# Designing a minibinder against an AIG2-like protein

An exposed protein surface poses a chemical trade-off: a binder can cover greasy side chains, but polar groups it buries need new partners to replace water. This site mixes hydrophobic residues, charges and exposed backbone across strands, loops and helices. It belongs to a gamma-glutamylcyclotransferase AIG2-like domain-containing protein from Aminobacterium mobile.

Target sequence: MIVYFAYGSNLDKEQMQNRCPSSCFLCKALLENYKLAFTRKSTKRGGGVADIVESVGSRVWGVVYQLDERELELLDKREGYDPNRKKNMEKNCYIRKELTVCMDGYERKQIMAYAYQVQEPSSSHIPPSRKYLNQIISAAEFWGIDPEYIEELKSISVSCD

The starting 81-residue minibinder, the first lead: NIDYKNVTLEEAKKVLEEIKEQIKELKEKGFSNTEIAKKLEYHIALITNFAARNTGKEADKLIKEFEKVMEEELGFKLPIR

The predicted pose of the binder on its target:
């Protein structure tokens, strides 16, 4: 069994269950000194997709799931990460990292979790589609994520249509 | 909106005993560790949220016992620090 921190569309429990049937919610979690950003264009999503970028004093809210370690390969494939790739690393969409997150908020117990970060991030904001951003916002509301953070999500510039 | 209930130390102890009992029963019925974890998702989340929110000697003892049960019975190591 492995621990996974989701901050993008995998906050959507139904989507997460469909991708990784073994996934179980453990807790809300806070990633300190990162900010949420939209740094990679996705043709499938019709806009920018979520990323986490180091930013002192910023934070990213998400949730921690438990899932079967055999499903890690499914998650990697979904994220466009090839763990066996030795050359042409730029072909990865995301890369898997191990991050420490605060369980349920600031100054609480910490847990080590896998997370995905864009391999080749844009330095400029790539607007997400309204549908994609709304999926993230609705999922954050479902989990009862911090209202101030949710208001920040609602202020993110989206692509037209 | 989903919000996991704040439980007392005494309530958390009862939840952990129920988890142990259910793991034993479900294993006897032939469920896999993954299936058992899924069936107990709510009870497990109550303990993980208790662990996040509570400190102290008795709370730490319960959390260590929970971590041991999860690892030994379900093969899940919780990397809580």
């Amino acid at each position: 069994m492995i621990v996974y921190f989701a901050y993008g569309s995998n906050l959507d429990k139904e989507q997460m269950q469909n991708r990784c049937p073994s996934s179980c919610f453990l807790c809300k979690a806070l990633l300190e000194n990162y900010k949420l950003a939209f740094t990679r264009k996705s043709t499938k999503r019709g806009g920018g997709v979520a990323d986490i970028v180091e930013s002192v004093g910023s934070r990213v809210w998400g949730v921690v799931y438990q899932l079967d370690e055999r499903e890690l390969e499914l998650l990697d494939k979904r994220e466009g990460y090839d763990p066996n790739r030795k050359k042409n690393m730029e072909k990865n969409c995301y890369i898997r990292k191990e991050l420490t997150v605060c369980m349920d908020g600031y100054e609480r117990k910490q847990i080590m979790a896998y997370a995905y970060q864009v391999q080749e991030p844009s330095s400029s904001h790539i607007p997400p589609s309204r549908k994609y951003l709304n999926q993230i916002i609705s999922a954050a509301e479902f989990w009862g994520i911090d209202p101030e953070y949710i208001e920040e999500l609602k202020s993110i510039s989206v692509s037209c249509d | 909106n989903i919000d996991y209930k704040n439980v007392t130390l005494e309530e958390a102890k009862k939840v952990l005993e129920e988890i142990k009992e259910q793991i034993k029963e479900l294993k006897e019925k032939g469920f896999s560790n993954t299936e058992i974890a899924k069936k107990l998702e709510y009870h497990i989340a109550l303990i993980t949220n208790f662990a996040a929110r509570n400190t102290g000697k008795e709370a730490d003892k319960l959390i260590k016992e929970f971590e041991k049960v999860m690892e030994e019975e379900l093969g899940f190591k919780l990397p809580i620090r």

All structures and effects here come from computation, not experiment. Each candidate is made from, and compared with, the current lead.

## 1. Isoleucine in place of Glu41

The binder's Glu41, in helix 2, forms a salt bridge with the target's Lys13, touches Cys24 and hydrogen-bonds to the Phe25 backbone. Does isoleucine undermine the current lead's predicted binding?

Result: Yes, severely. No reliable bound arrangement emerges. Isoleucine can supply neither the charge nor the hydrogen bond, which probably explains the loss.

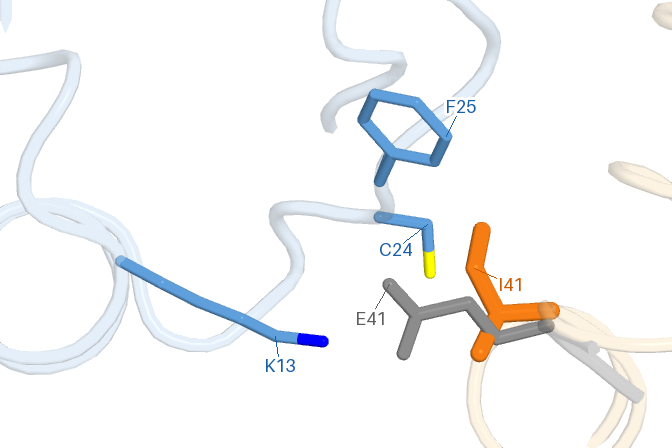
Isoleucine in place of Glu41, overlaid on the earlier pose by the target's Lys13, Cys24 and Phe25, with the old side chain gray, the new orange and target residues blue. The close-ups each come from a single predicted structure, whose polar contacts are dashed; the text counts only contacts that most of the models share.

## 2. Threonine in place of Ala52

The binder's Ala52, in helix 2, rests against the target's Met103. How would you predict threonine affects complex formation?

Result: Complex formation is predicted to be strongly disfavoured, and the binder cannot be placed with confidence. A branched side chain may not fit here.

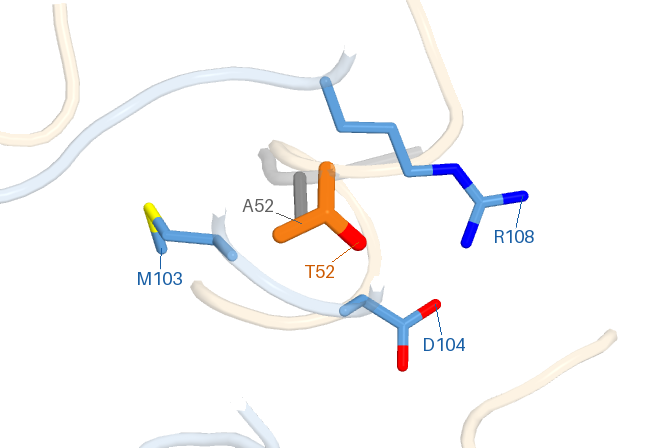
Threonine in place of Ala52, overlaid on the earlier pose near the target's Met103, Asp104 and Arg108.

## 3. Arginine in place of Phe76

The binder's loop residue Phe76 lies against the target's Met1, Val3, Leu26 and Gln66. Would you expect arginine to loosen the binder's hold?

Result: Yes, the predicted hold loosens. Arginine reaches only Met1, and contacts shift elsewhere, with the binder's Thr34 losing its hydrogen bond to the target's Asp68. A charge probably suits this largely hydrophobic patch poorly.

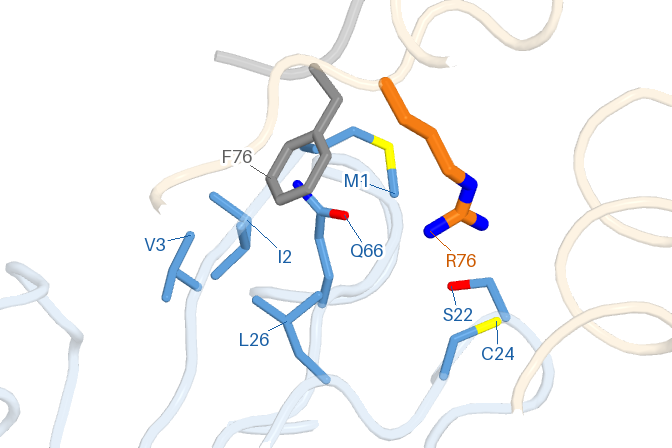
Arginine in place of Phe76, with target residues including Met1, Val3, Leu26 and Gln66.

## 4. Lysine in place of Thr34

The binder's Thr34, in helix 2, touches the target's Ser22 and hydrogen-bonds to Asp68. Would the lysine candidate be predicted to bind more weakly than the current lead, or more strongly?

Result: More weakly, most likely. Lysine touches the target's Met1 and Asp68 but forms no salt bridge. The lost hydrogen bond and a like charge nearby, the target's Arg70, plausibly outweigh contacts gained elsewhere.

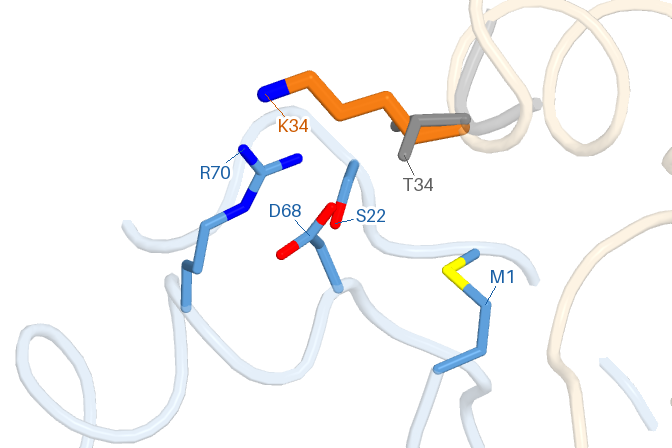
Lysine in place of Thr34, with the target's Met1, Ser22, Asp68 and Arg70.

## 5. Alanine in place of Ile44

The binder's Ile44, in helix 2, only grazes the target's Leu26. Does alanine undermine what the current lead is predicted to do well?

Result: Yes, badly, leaving no dependable model of the complex. So light a contact hardly explains this; isoleucine may support the binder's own fold.

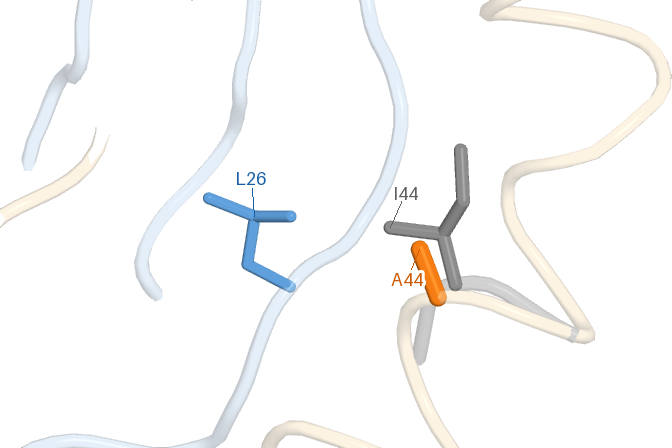
Alanine in place of Ile44, overlaid on the earlier pose beside the target's Leu26.

## 6. Arginine in place of Pro79

The binder's Pro79, in the final loop, leans on the target's Ile111. What do you predict arginine does to complex formation?

Result: Complex formation is predicted to be favoured, and this candidate becomes the current lead. Arginine only brushes the target's Gln110 and Ile111. Elsewhere, the binder's Ala52 gains backbone hydrogen bonds to the target's Tyr106 and Glu107, and Arg53 bonds to the target's Asp104 backbone, while Asn49 loses its bond to the target's Leu26. Removing a rigid proline may let the binder settle differently.

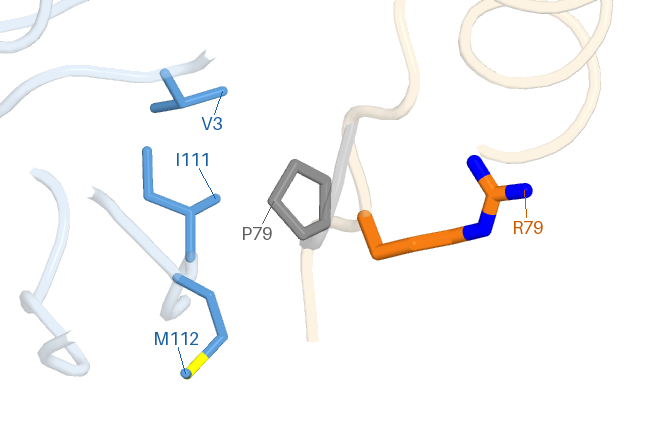
Arginine in place of Pro79, with the target's Val3, Ile111 and Met112.

## 7. Serine in place of Thr55

The binder's loop residue Thr55 touches the target's Glu107. Would you expect serine to loosen the hold?

Result: No, the predicted hold is about unchanged, so the current lead stays. Serine keeps the contact and hydrogen-bonds to Glu107, perhaps gaining little because water competes for such bonds.

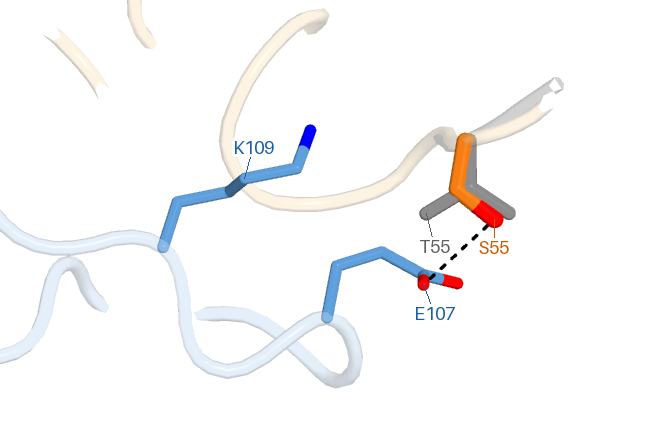
Serine in place of Thr55, with the target's Glu107 and Lys109.

## 8. Lysine in place of Thr34, alongside Arg79

In the current lead, the binder's Thr34 still meets the target's Ser22 and hydrogen-bonds to Asp68. Would lysine now give weaker or stronger predicted binding?

Result: Weaker, most likely. Lysine touches both residues but again loses the hydrogen bond and sits near the target's Arg70. The repeat suggests a local mismatch.

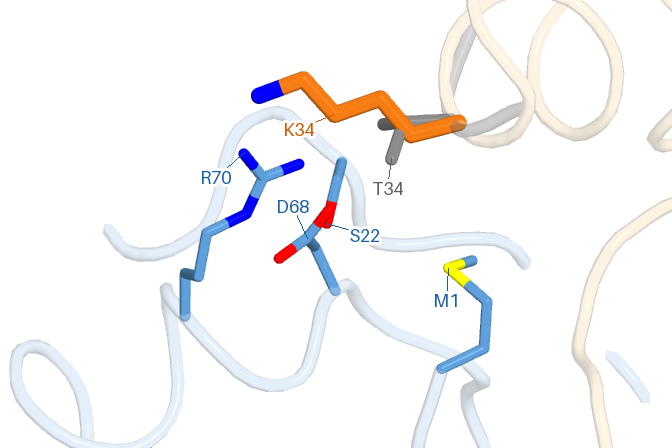
Lysine in place of Thr34, with the target's Met1, Ser22, Asp68 and Arg70.

## 9. Valine in place of Phe76

The binder's Phe76 spans the target's Met1, Val3, Leu26 and Gln66. Does the smaller valine undermine the current lead's predicted binding?

Result: No, it keeps pace, though it is not adopted. Valine touches only Met1, which the binder's Ala37 now also reaches, and the backbone bonds gained with Arg79 disappear. The ring seems dispensable, so arginine's earlier penalty may reflect its charge or length.

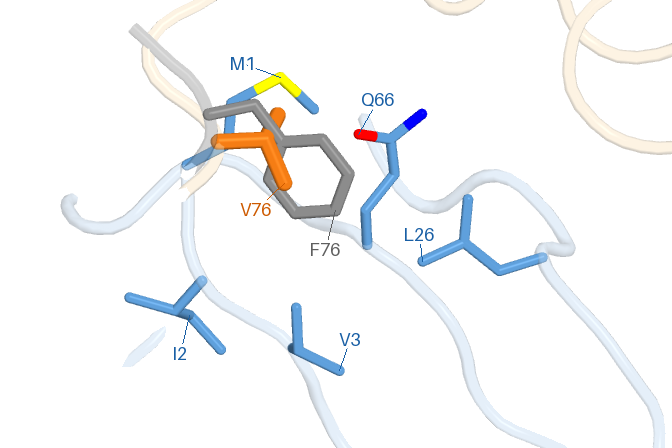
Valine in place of Phe76, with target residues including Met1, Val3, Leu26 and Gln66.

## 10. Aspartate in place of Ile63

The binder's Ile63, in helix 3, makes glancing contact with the target's Lys109. How would you predict aspartate affects complex formation?

Result: Complex formation is predicted to be strongly disfavoured. Both Asp63 and the binder's Asp60 form salt bridges with Lys109, but the backbone bonds to the target's Asp104, Tyr106 and Glu107 vanish. Trading a hydrophobic helix residue for a charge may disturb the binder's core.

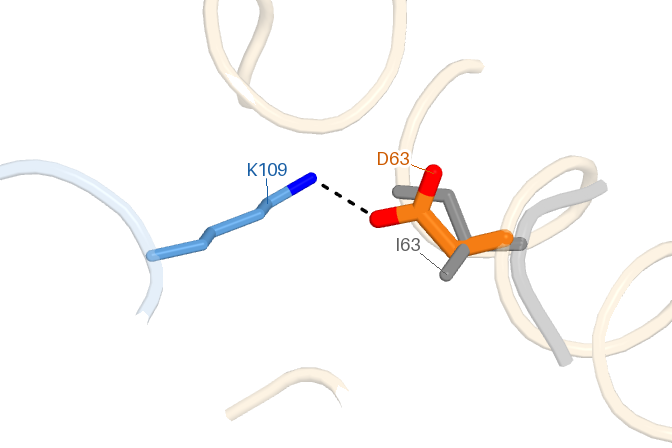
Aspartate in place of Ile63, with the target's Lys109.

## 11. Threonine in place of Met70

The binder's Met70, in helix 3, just reaches the target's Gln66. Would you expect threonine to loosen the hold?

Result: Yes, the predicted hold loosens greatly. Threonine makes no lasting contact with the target. That small loss explains little, so methionine may matter mainly within the binder.

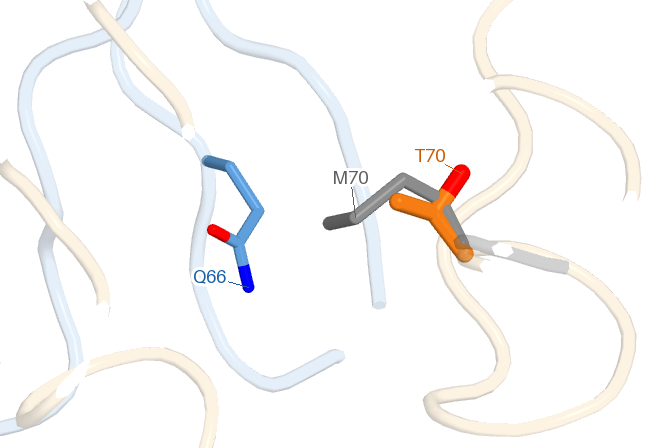
Threonine in place of Met70, with the target's Gln66.

## 12. Methionine in place of Ile80

The binder's loop residue Ile80 nestles against the target's Met103, Lys109 and Ile111. Would methionine make predicted binding weaker or stronger?

Result: Weaker, most likely. Methionine loses Lys109, and the binder's Arg53 gives up contacts along the target's loop from Asp104 to Tyr106. Compact, branched isoleucine may fit this spot better than a flexible chain.

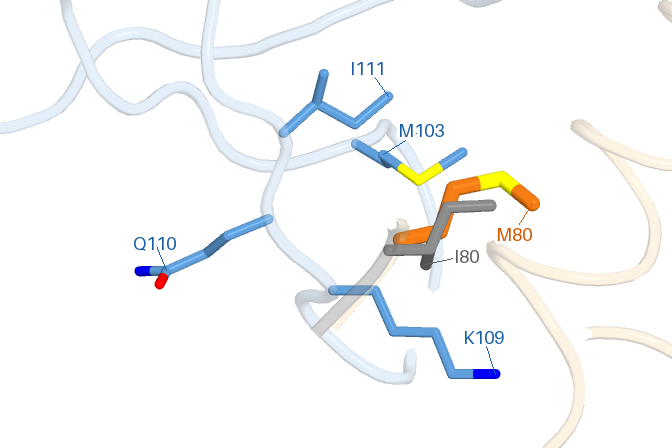
Methionine in place of Ile80, with the target's Met103, Lys109, Gln110 and Ile111.

## 13. Phenylalanine in place of Met70

The binder's Met70 only skims the target's Gln66. Does phenylalanine undermine the current lead's predicted binding?

Result: Yes, severely. The ring makes fuller contact with Gln66, but backbone bonds to the target's Asp104, Tyr106 and Glu107 are lost. Since smaller and bulkier replacements both fare poorly, methionine's particular shape probably matters to the binder's fold.

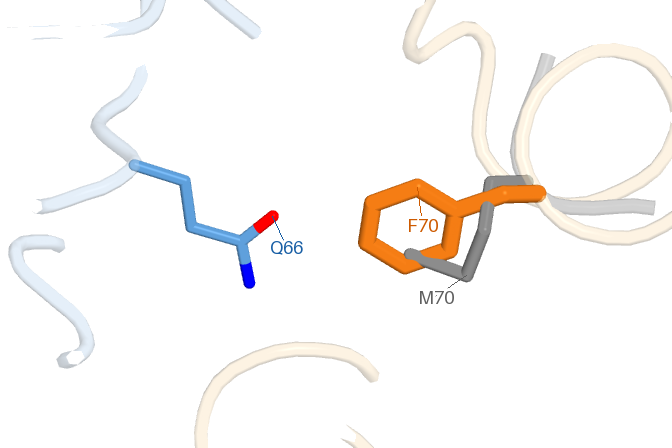
Phenylalanine in place of Met70, with the target's Gln66.

## 14. Arginine in place of Ile2

The binder's Ile2, in the opening loop, has no persistent target contact in the current lead. What do you predict arginine does to complex formation?

Result: Complex formation is predicted to be essentially unaffected, and the current lead stays. Arginine touches the target's Phe142 and Trp143, with a backbone hydrogen bond to Phe142. Repulsion from the target's nearby Lys13 may cancel any benefit.

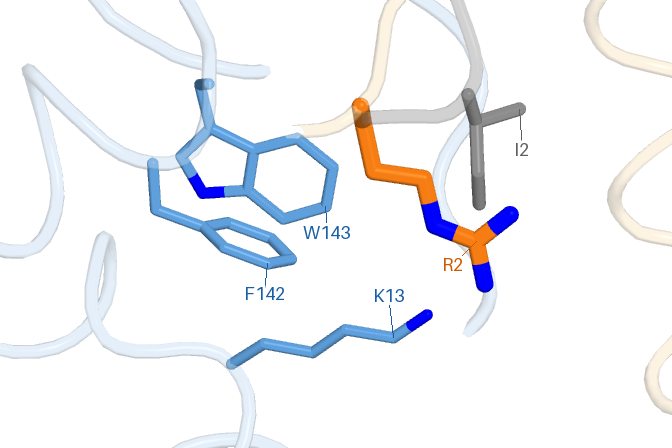
Arginine in place of Ile2, with the old binder overlaid on the new pose by the target's Lys13, Phe142 and Trp143.

## 15. Tyrosine in place of Asn33

The binder's Asn33, in helix 2, lightly brushes the target's Met1. Would you expect tyrosine to loosen the hold?

Result: Yes, the predicted hold loosens sharply. Tyrosine finds no consistent partner on the target, and the contacts do not explain so large a drop.

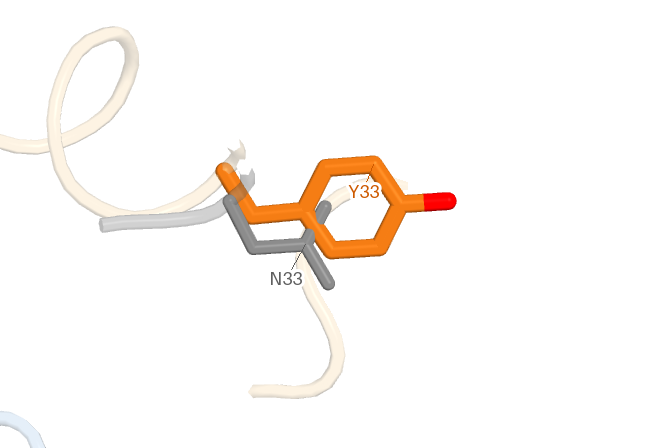
Tyrosine in place of Asn33, with no target residue near enough to draw.

## 16. Methionine in place of Thr48

The binder's Thr48, in helix 2, touches the target's Leu26 and hydrogen-bonds to its backbone. Would methionine give weaker or stronger predicted binding?

Result: Stronger, most likely, and this candidate becomes the current lead. Methionine gives up the hydrogen bond but bridges the target's Leu26 and Met103. Covering both greasy side chains probably more than repays the loss.

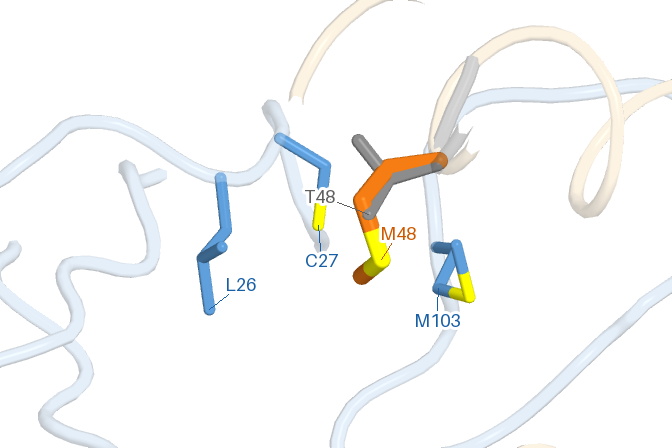
Methionine in place of Thr48, with the target's Leu26, Cys27 and Met103.

## 17. Valine in place of Phe76, alongside Met48

The binder's Phe76 still covers the target's Met1, Val3, Leu26 and Gln66. Does valine undermine what this lead is predicted to do well?

Result: No, it builds on it, and this candidate becomes the current lead. Valine touches only Met1, but the binder's Ala37, Lys38 and Met48 gain contacts with the target's Met1, Ser22 and Cys27, respectively. The smaller residue may let helix 2 settle closer, a benefit that seems to need Met48, since valine was neutral without it.

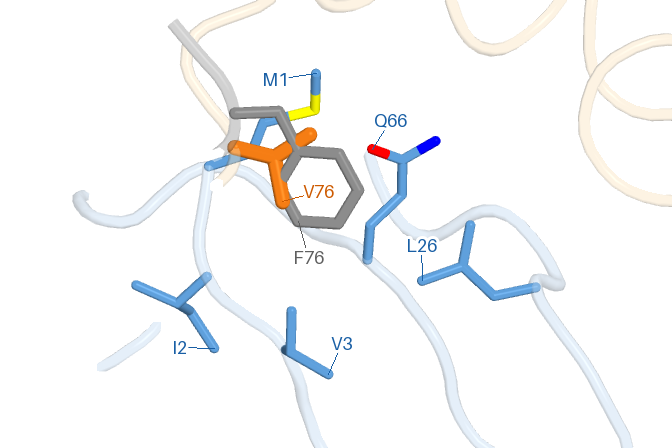
Valine in place of Phe76, with target residues including Met1, Val3, Leu26 and Gln66.

## 18. Tryptophan in place of Arg53

The binder's Arg53, in helix 2, forms a salt bridge and a hydrogen bond with the target's Asp104, the latter to its backbone, and touches Gly105 and Tyr106. How would you predict tryptophan affects complex formation?

Result: Complex formation is predicted to be about unaffected, so the current lead stays. Tryptophan keeps the hydrogen bond and lies along all three residues. Its broad ring may compensate for the missing salt bridge.

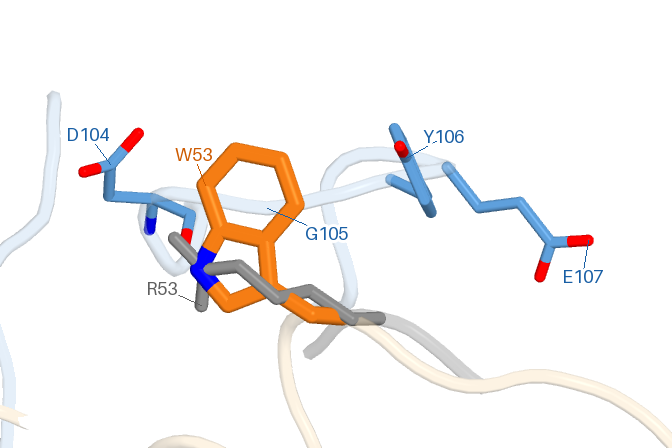
Tryptophan in place of Arg53, with the target's Asp104, Gly105, Tyr106 and Glu107.

## What this target asks of a binder

The best design is candidate 17, which carries Met48, Val76 and Arg79 and is predicted to bind far better than the start. In its confidently modelled interface, Arg79 forms a salt bridge with the target's Glu98 and touches Met112.

Final sequence: NIDYKNVTLEEAKKVLEEIKEQIKELKEKGFSNTEIAKKLEYHIALIMNFAARNTGKEADKLIKEFEKVMEEELGVKLRIR

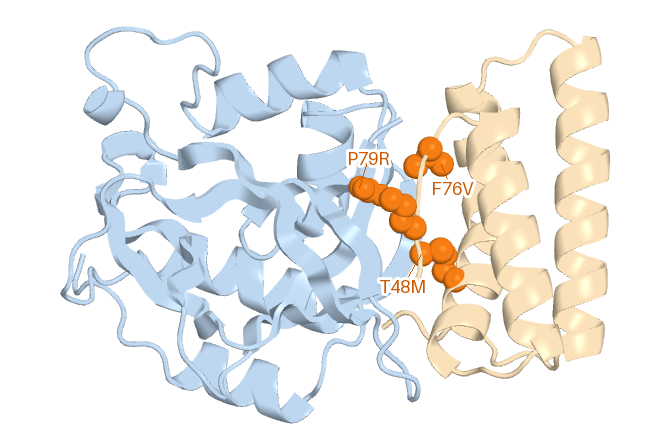
The final complex, with the target pale blue, the binder pale orange and the side chains that differ from the start as orange spheres.

The predictions favour an interface built on the binder's helix 2: threonine at 34 by the target's Ser22 and Asp68, glutamate at 41 for Lys13 and the Phe25 backbone, methionine at 48 across Leu26 and Met103, and a small alanine at 52 against Met103. In the binder's final loop, they favour arginine over proline at 79, branched isoleucine at 80 and, with Met48 present, a small hydrophobic valine at 76. Binder positions 2, 53 and 55 tolerate the alternatives tried.

The predictions argue against lysine near the target's Arg70, arginine in the patch around its Val3 and Leu26, and extra bulk at binder position 52. They also favour keeping the binder's Asn33, Ile44, Ile63 and Met70, which hardly touch the target yet are costly to replace, even when the substitution adds a salt bridge.